# Fitting a nanobody to the helical face of an HPt domain

The surface this nanobody covers is mostly helix, with hydrophobic side chains lying among charged and polar ones. It belongs to a Sphingomonas protein containing an HPt (histidine-containing phosphotransfer) domain.

The target sequence: MRNETGLQFRLAQAKEACIERMQGTADWLIATDPSDRDALRQCGHRLVGTLGSFGFGDAARMASALERACDAEPEQVRLAALTLAETLRTLPR

The starting nanobody, 126 residues long: QVQLVESGGGPVEAGGSLRLSCAASGRTASRYNFAWFRQAPGKEREFLSVLFASLRPVSIADSVKGRFTMSRDPAKITVYLQMNGLKPEDTAVYYCAAIPQGQVVYANSNSDLYDWGQGTQVTVSS

Every structure and every effect on binding here is computed, not measured. Residues are numbered sequentially along each chain, without an antibody numbering scheme. Each trial mutates the running best, and its mutations carry forward only if predicted binding improves.

## The CDR2 loop and its CDR3 neighbours

The nanobody's A53, in CDR2, only grazes the target's E86. How does A53P stack up against the starting design on binding? It is predicted to come out ahead, and becomes the running best. Proline still only grazes E86, while contact with the target's R89 passes from the binder's L55 to S54. Proline restricts the backbone, so it may help by steadying the loop.

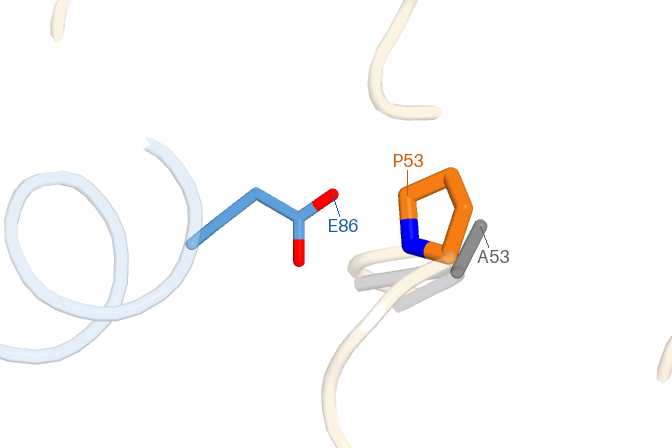
A53P beside the target's E86, with the old side chain in gray, the new one in orange and the target in blue. Only one of the repeated predictions is pictured each time, with dashes for its possible hydrogen bonds; the description keeps to bonds found in a majority of the models.

S54 hydrogen-bonds to the target's E86 and leans on R89, Q103 skims its M62 and T83, and V105 rests on its L79 while making backbone hydrogen bonds to Q76 and T83. Would ordering S54T, Q103V and V105M together give me a better binder? Yes, the prediction is a better binder, and all three carry forward.

T54 keeps the bonds to E86 and adds one to R89, V103 still skims M62, and M105 lies across L79 and T83, retaining the backbone bond to Q76. The binder's P53 and V58 also settle against the target's E86 and L82, respectively. A snugger fit is plausible, though no single mutation can take the credit.

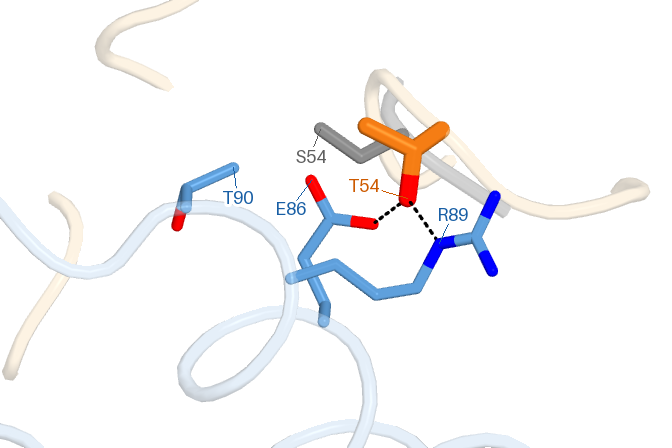
S54T with the target's E86, R89 and T90.

## Across the two contact loops

In CDR3, the backbone of G102 bonds to the target's R61, and V104 sits against its M62 and A65. V103 brushes the target's M62, and Y106 its R68, Q76 and L79. I only have budget for variants that improve binding, so does G102M with V103I, V104D and Y106V qualify? It doesn't; predicted binding drops steeply.

The nanobody shifts, I103 takes over the bond to R61, and D104 gives up valine's hydrophobic contacts. The binder's E44 also ends up near the target's similarly charged E75. Putting aspartate on a greasy patch is one of several possible causes.

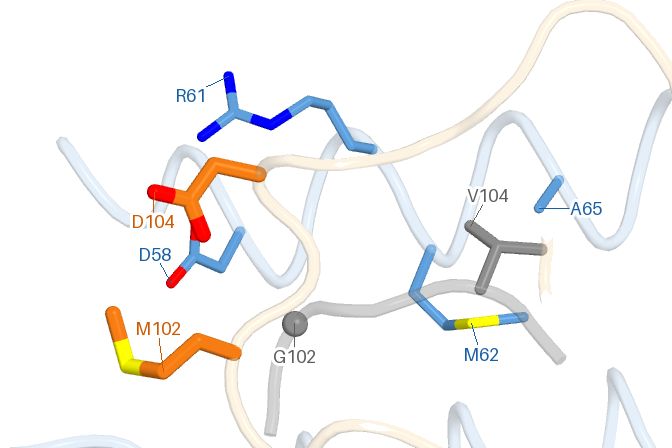
G102M and V104D with the target's D58, R61, M62 and A65.

F52 covers the target's L82, T83 and E86, T54 bonds to its E86 and R89, L55 nestles among its I30, L82, E86 and R89, and Y106 makes only glancing contact. How does the variant with F52Y, T54V, L55M and Y106H compare with the running best? It is predicted to fall far behind. No reliable bound arrangement emerges, so there are no new contacts to read. Valine lacks threonine's hydrogen-bonding hydroxyl, but any of the four mutations could contribute.

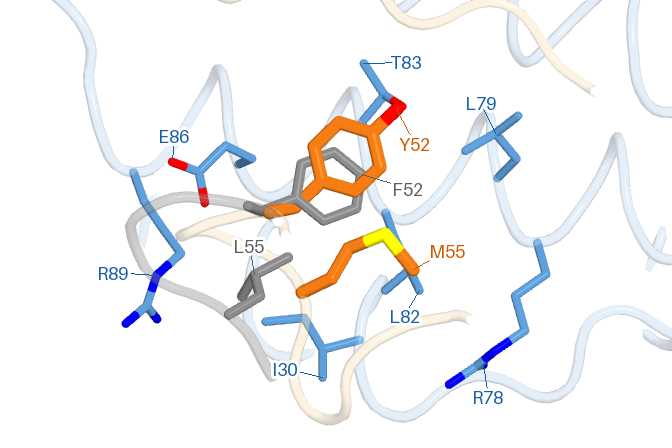
F52Y and L55M laid onto the earlier design's pose, near target residues including I30, L82, T83 and E86.

P53 rests against the target's E86, G102 bonds to its R61, and Y106 hovers by its R68, Q76 and L79. Would ordering P53Q, G102D and Y106F get me a better binder? No, the prediction is a much worse one. Q53 makes a backbone bond to E86 and F106 reaches the target's A69, but D102 loses the R61 bond and sits near the target's D58. Repulsion between those acids may be part of the cost.

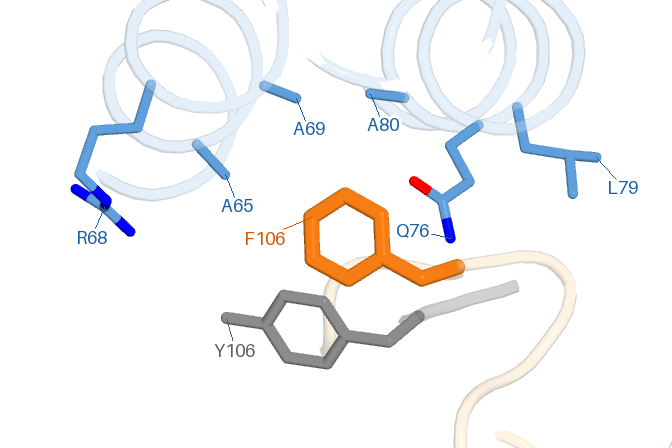
Y106F among the target's A65, R68, A69, Q76, L79 and A80.

## Around CDR3 positions 106 and 107

A107 touches the target's E75 and bonds through its backbone to the target's Q76. With a budget only for improvements, does A107V qualify? It doesn't; predicted binding is flat, and the running best keeps alanine. Valine preserves those contacts and adds packing against Q76, while the binder's I60 meets E75. There seems to be room here, with little reward for filling it.

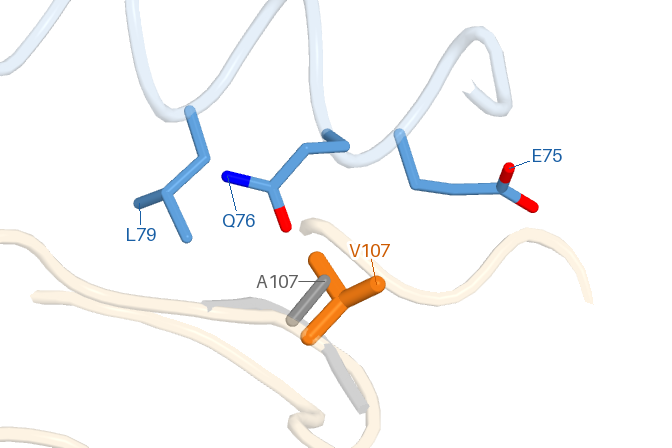
A107V beside the target's E75, Q76 and L79.

Next door, Y106 has just a light touch on the target's R68, Q76 and L79. Where does Y106K alone stand against the running best? Far behind it in modelled binding. Lysine finds no lasting contact, the nanobody moves, and the bonds from T54 to the target's R89 and from G102 to its R61 disappear. Tyrosine may support the loop's shape, since its sparse target contacts hardly explain so large a loss.

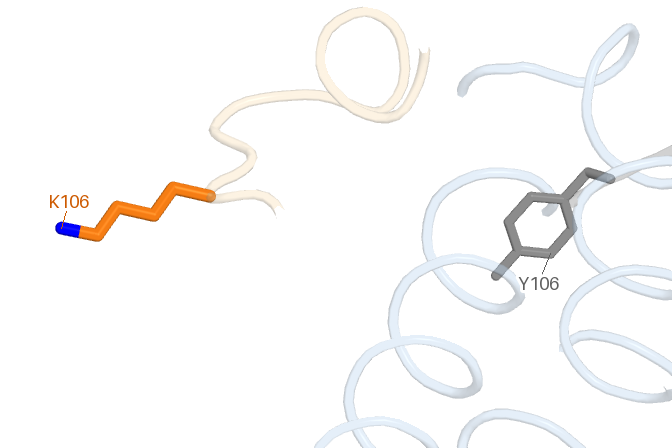
Y106K with the old binder laid onto the new pose, and no target residue close enough to draw.

G102 and A107 make backbone bonds to the target's R61 and Q76, respectively, while V103 and Y106 only skim the surface. Would I get a better binder by ordering G102L, V103R, Y106F and A107P? No, a far weaker one is expected. P107 lies against the target's Q76 and L79, the other new side chains make little or no contact, and those backbone bonds are gone. Proline has no amide hydrogen to donate and leucine is less flexible than glycine, either of which could unsettle CDR3.

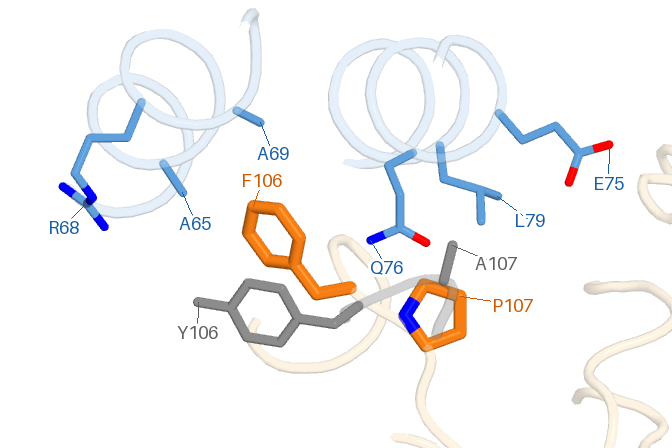
A107P and Y106F with the target's A65, R68, A69, E75, Q76 and L79.

## The middle of the interface and its margins

F52 spans the target's L82, T83 and E86, T54 bonds to its E86 and R89, and G102 to its R61. Does the combination of F52M, T54S and G102L earn a place in my budget? It doesn't; computed binding falls sharply. M52 touches the same residues as phenylalanine, but the pose shifts, S54 lacks the R89 bond, and L102 has no stable partner. Every replacement of G102 accompanies a large loss, though always alongside other mutations.

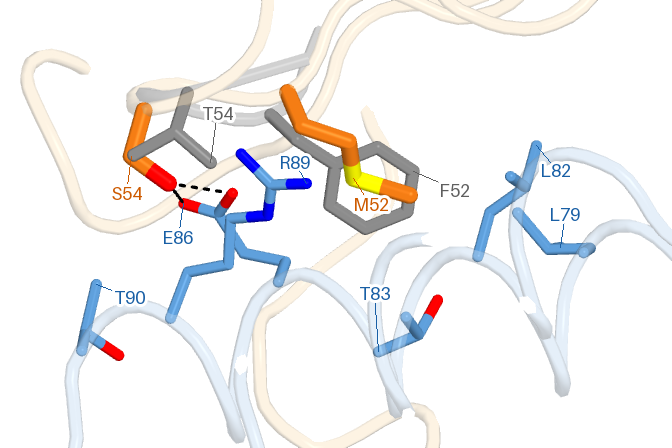
F52M and T54S with the target's L79, L82, T83, E86, R89 and T90.

Q101, in CDR3, is just within reach of the target's D58, E86, T87 and T90. How does Q101P measure up to the running best? It is predicted to fall behind. Proline keeps only the faint contact with D58. Glutamine's loose polar contacts may be worth something in this design, but they are thin evidence for a cause.

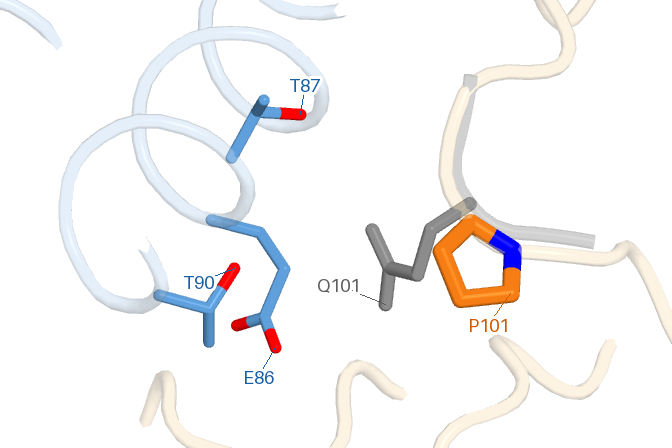
Q101P near the target's E86, T87 and T90.

Y114, late in CDR3, has no consistent contact with the target. Would ordering Y114D improve on the binder I have? No, it is predicted to be much worse, and cannot be placed on the target with confidence. Contacts do not explain this. The aromatic ring may help support CDR3 within the nanobody itself.

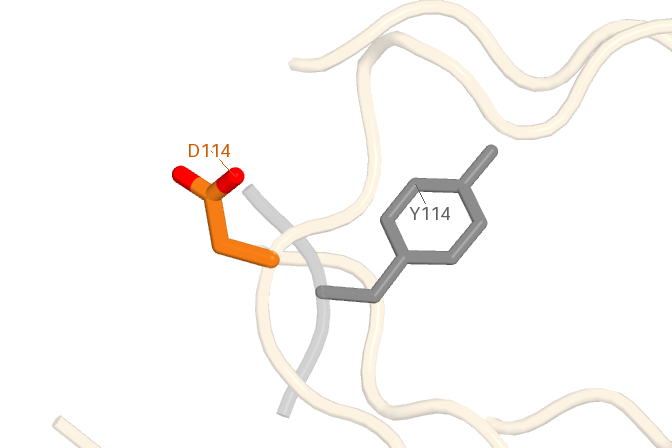
Y114D, with no target residue near enough to be drawn.

Back in CDR2, the ring of F52 lies over the target's L82, T83 and E86. If I pay only for gains, does F52Y on its own qualify? It doesn't; predicted binding goes down. Tyrosine keeps that packing and adds hydrogen bonds to the target's T83 and to the backbone of its L79 and T83. Those bonds may not repay the cost of stripping water from the hydroxyl and fitting it in.

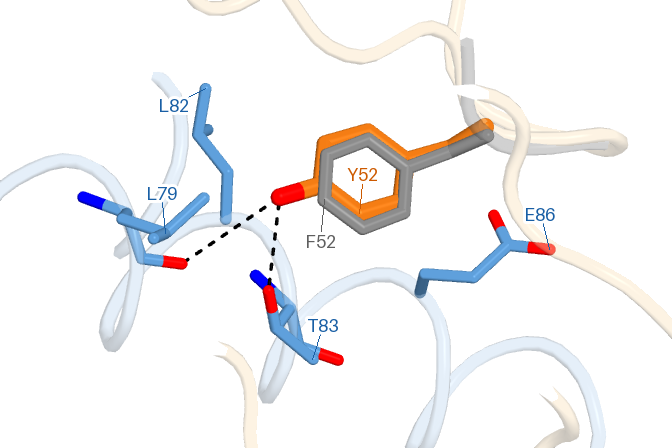
F52Y against the target's L79, L82, T83 and E86.

The binder's V58 leans on the target's L82. How does V58F stack up against the running best? Roughly level in predicted binding, so it is not kept. The larger ring also reaches the target's I30, but the binder's L55 loses contact with L82, which looks like an even trade.

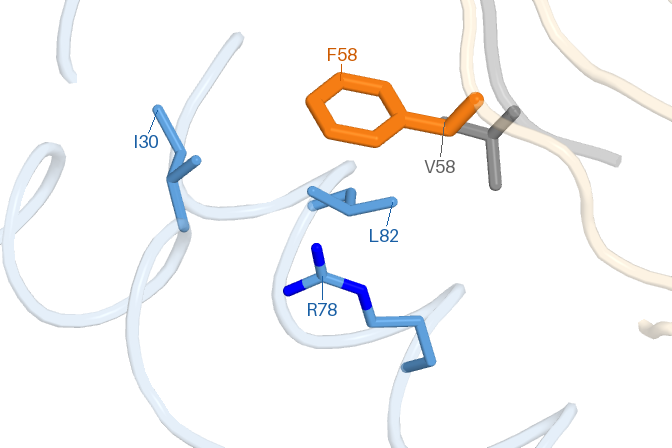
V58F with the target's I30, R78 and L82.

F52 presents a broad hydrophobic face to the target's L82, T83 and E86. Would ordering F52S give me a better binder? No, a far worse one by prediction, with no dependable bound pose. Serine is probably too small and polar to cover this stretch of helix. Together with F52Y, this suggests a preference for a large, nonpolar side chain.

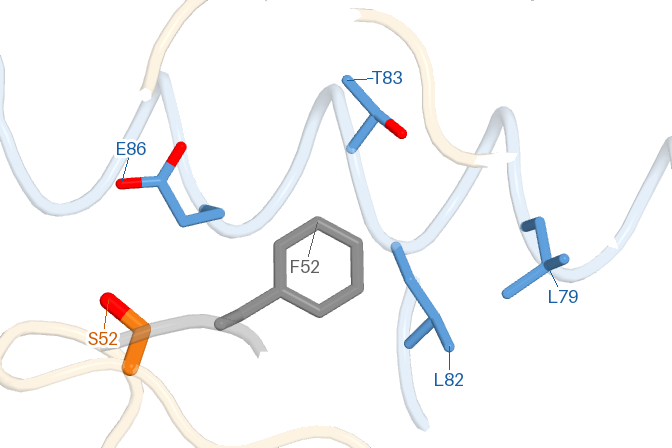
F52S with the target's L79, L82, T83 and E86.

## The rim of the interface

Q101 sits loosely by the target's D58, E86, T87 and T90. On my improvements-only budget, does Q101H make the cut? It doesn't; modelled binding declines. Like proline, histidine retains only a slight touch on D58, so glutamine's flexible reach may suit these surroundings better.

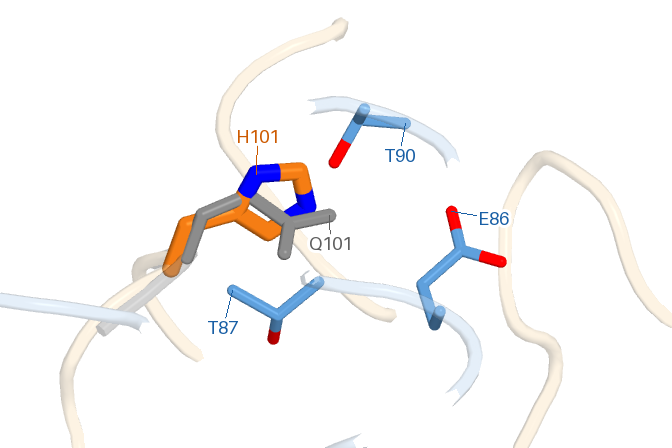
Q101H near the target's E86, T87 and T90.

N33, in CDR1, grazes the target's E86, and P57, in CDR2, has no regular partner. Q101 makes its light polar contacts, and A107 meets the target's E75 and Q76. How does the variant with N33S, P57L, Q101P and A107V fare against the running best? It is predicted to move ahead, and all four mutations carry forward.

V107 lies against the target's E73, E75 and Q76, L57 brushes its I30 and L82, and neither S33 nor P101 holds a contact. The binder's R31 gains a hydrogen bond to the target's T90, which T54 now also touches while losing its bond to the target's R89. Since Q101P alone hurts and A107V alone is neutral, the gain presumably comes from N33S, P57L or the way the mutations combine.

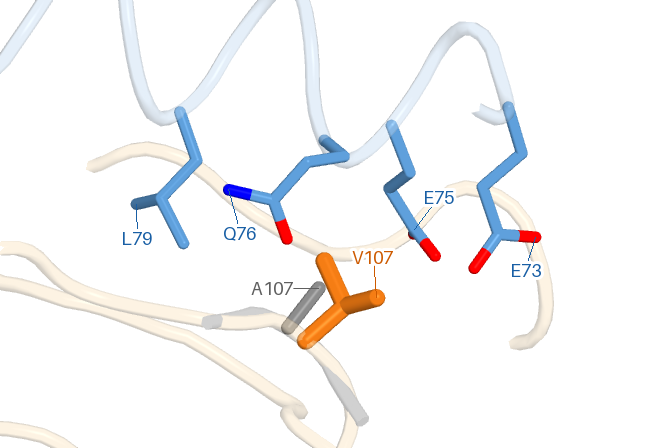
A107V among the target's E73, E75, Q76 and L79.

The binder's S59 lightly contacts the target's R78 and L82. Would ordering S59I give me a better binder than I have now? No, an equivalent one is predicted, so serine stays. Isoleucine presses against the target's R78, L79 and L82, and the binder's L55 regains L82. The added contacts do not explain the flat result.

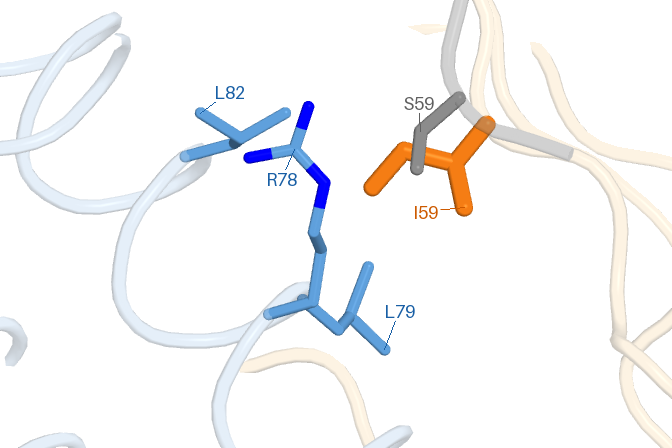
S59I beside the target's R78, L79 and L82.

## The whole interface

The best design overall carries N33S, A53P, S54T, P57L, Q101P, Q103V, V105M and A107V. It is predicted to bind far better than the start, with a confidently modelled interface.

Its sequence: QVQLVESGGGPVEAGGSLRLSCAASGRTASRYSFAWFRQAPGKEREFLSVLFPTLRLVSIADSVKGRFTMSRDPAKITVYLQMNGLKPEDTAVYYCAAIPPGVVMYVNSNSDLYDWGQGTQVTVSS

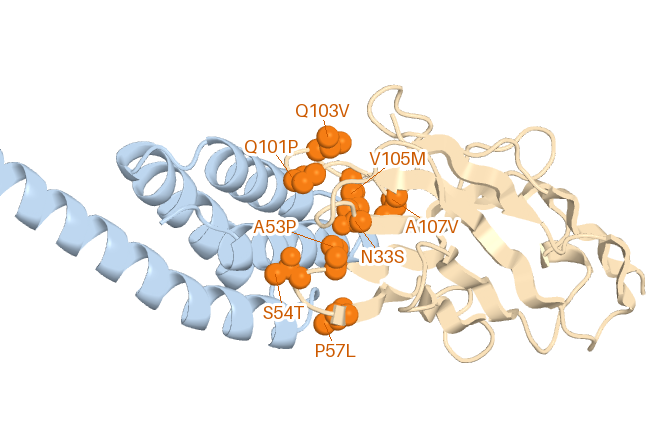
The final complex, with the target in pale blue, the binder in pale orange and the side chains that differ from the start as orange spheres.

In CDR2, the predictions favor phenylalanine at 52 over the target's L82, T83 and E86, followed by proline at 53. A small hydroxyl side chain at 54 bonds to the target's E86, and a hydrophobic one at 55 reaches its I30 and A85. Outside that loop, the binder's R31 bonds to the target's T90, and framework residues F47 and D62 meet the target's L79 and E75, respectively.

In CDR3, they favor glycine at 102 and hydrophobic side chains at 104 and 105, covering the target's M62, A65 and L79, although the evidence comes from combined mutations. Alanine or valine suits 107. Backbone bonds run from binder position 102 to the target's R61, and from 105 and 107 to its Q76. The binder's Y106 and Y114 are best kept despite making little or no target contact.

The predictions argue against serine or tyrosine at binder position 52, lysine at 106 and aspartate at 114. More tentatively, they disfavor bulk at 102, acids at 102 or 104 near the target's D58, and proline at 107. They favor keeping the hydrophobic cover and backbone bonds intact over simply adding contacts.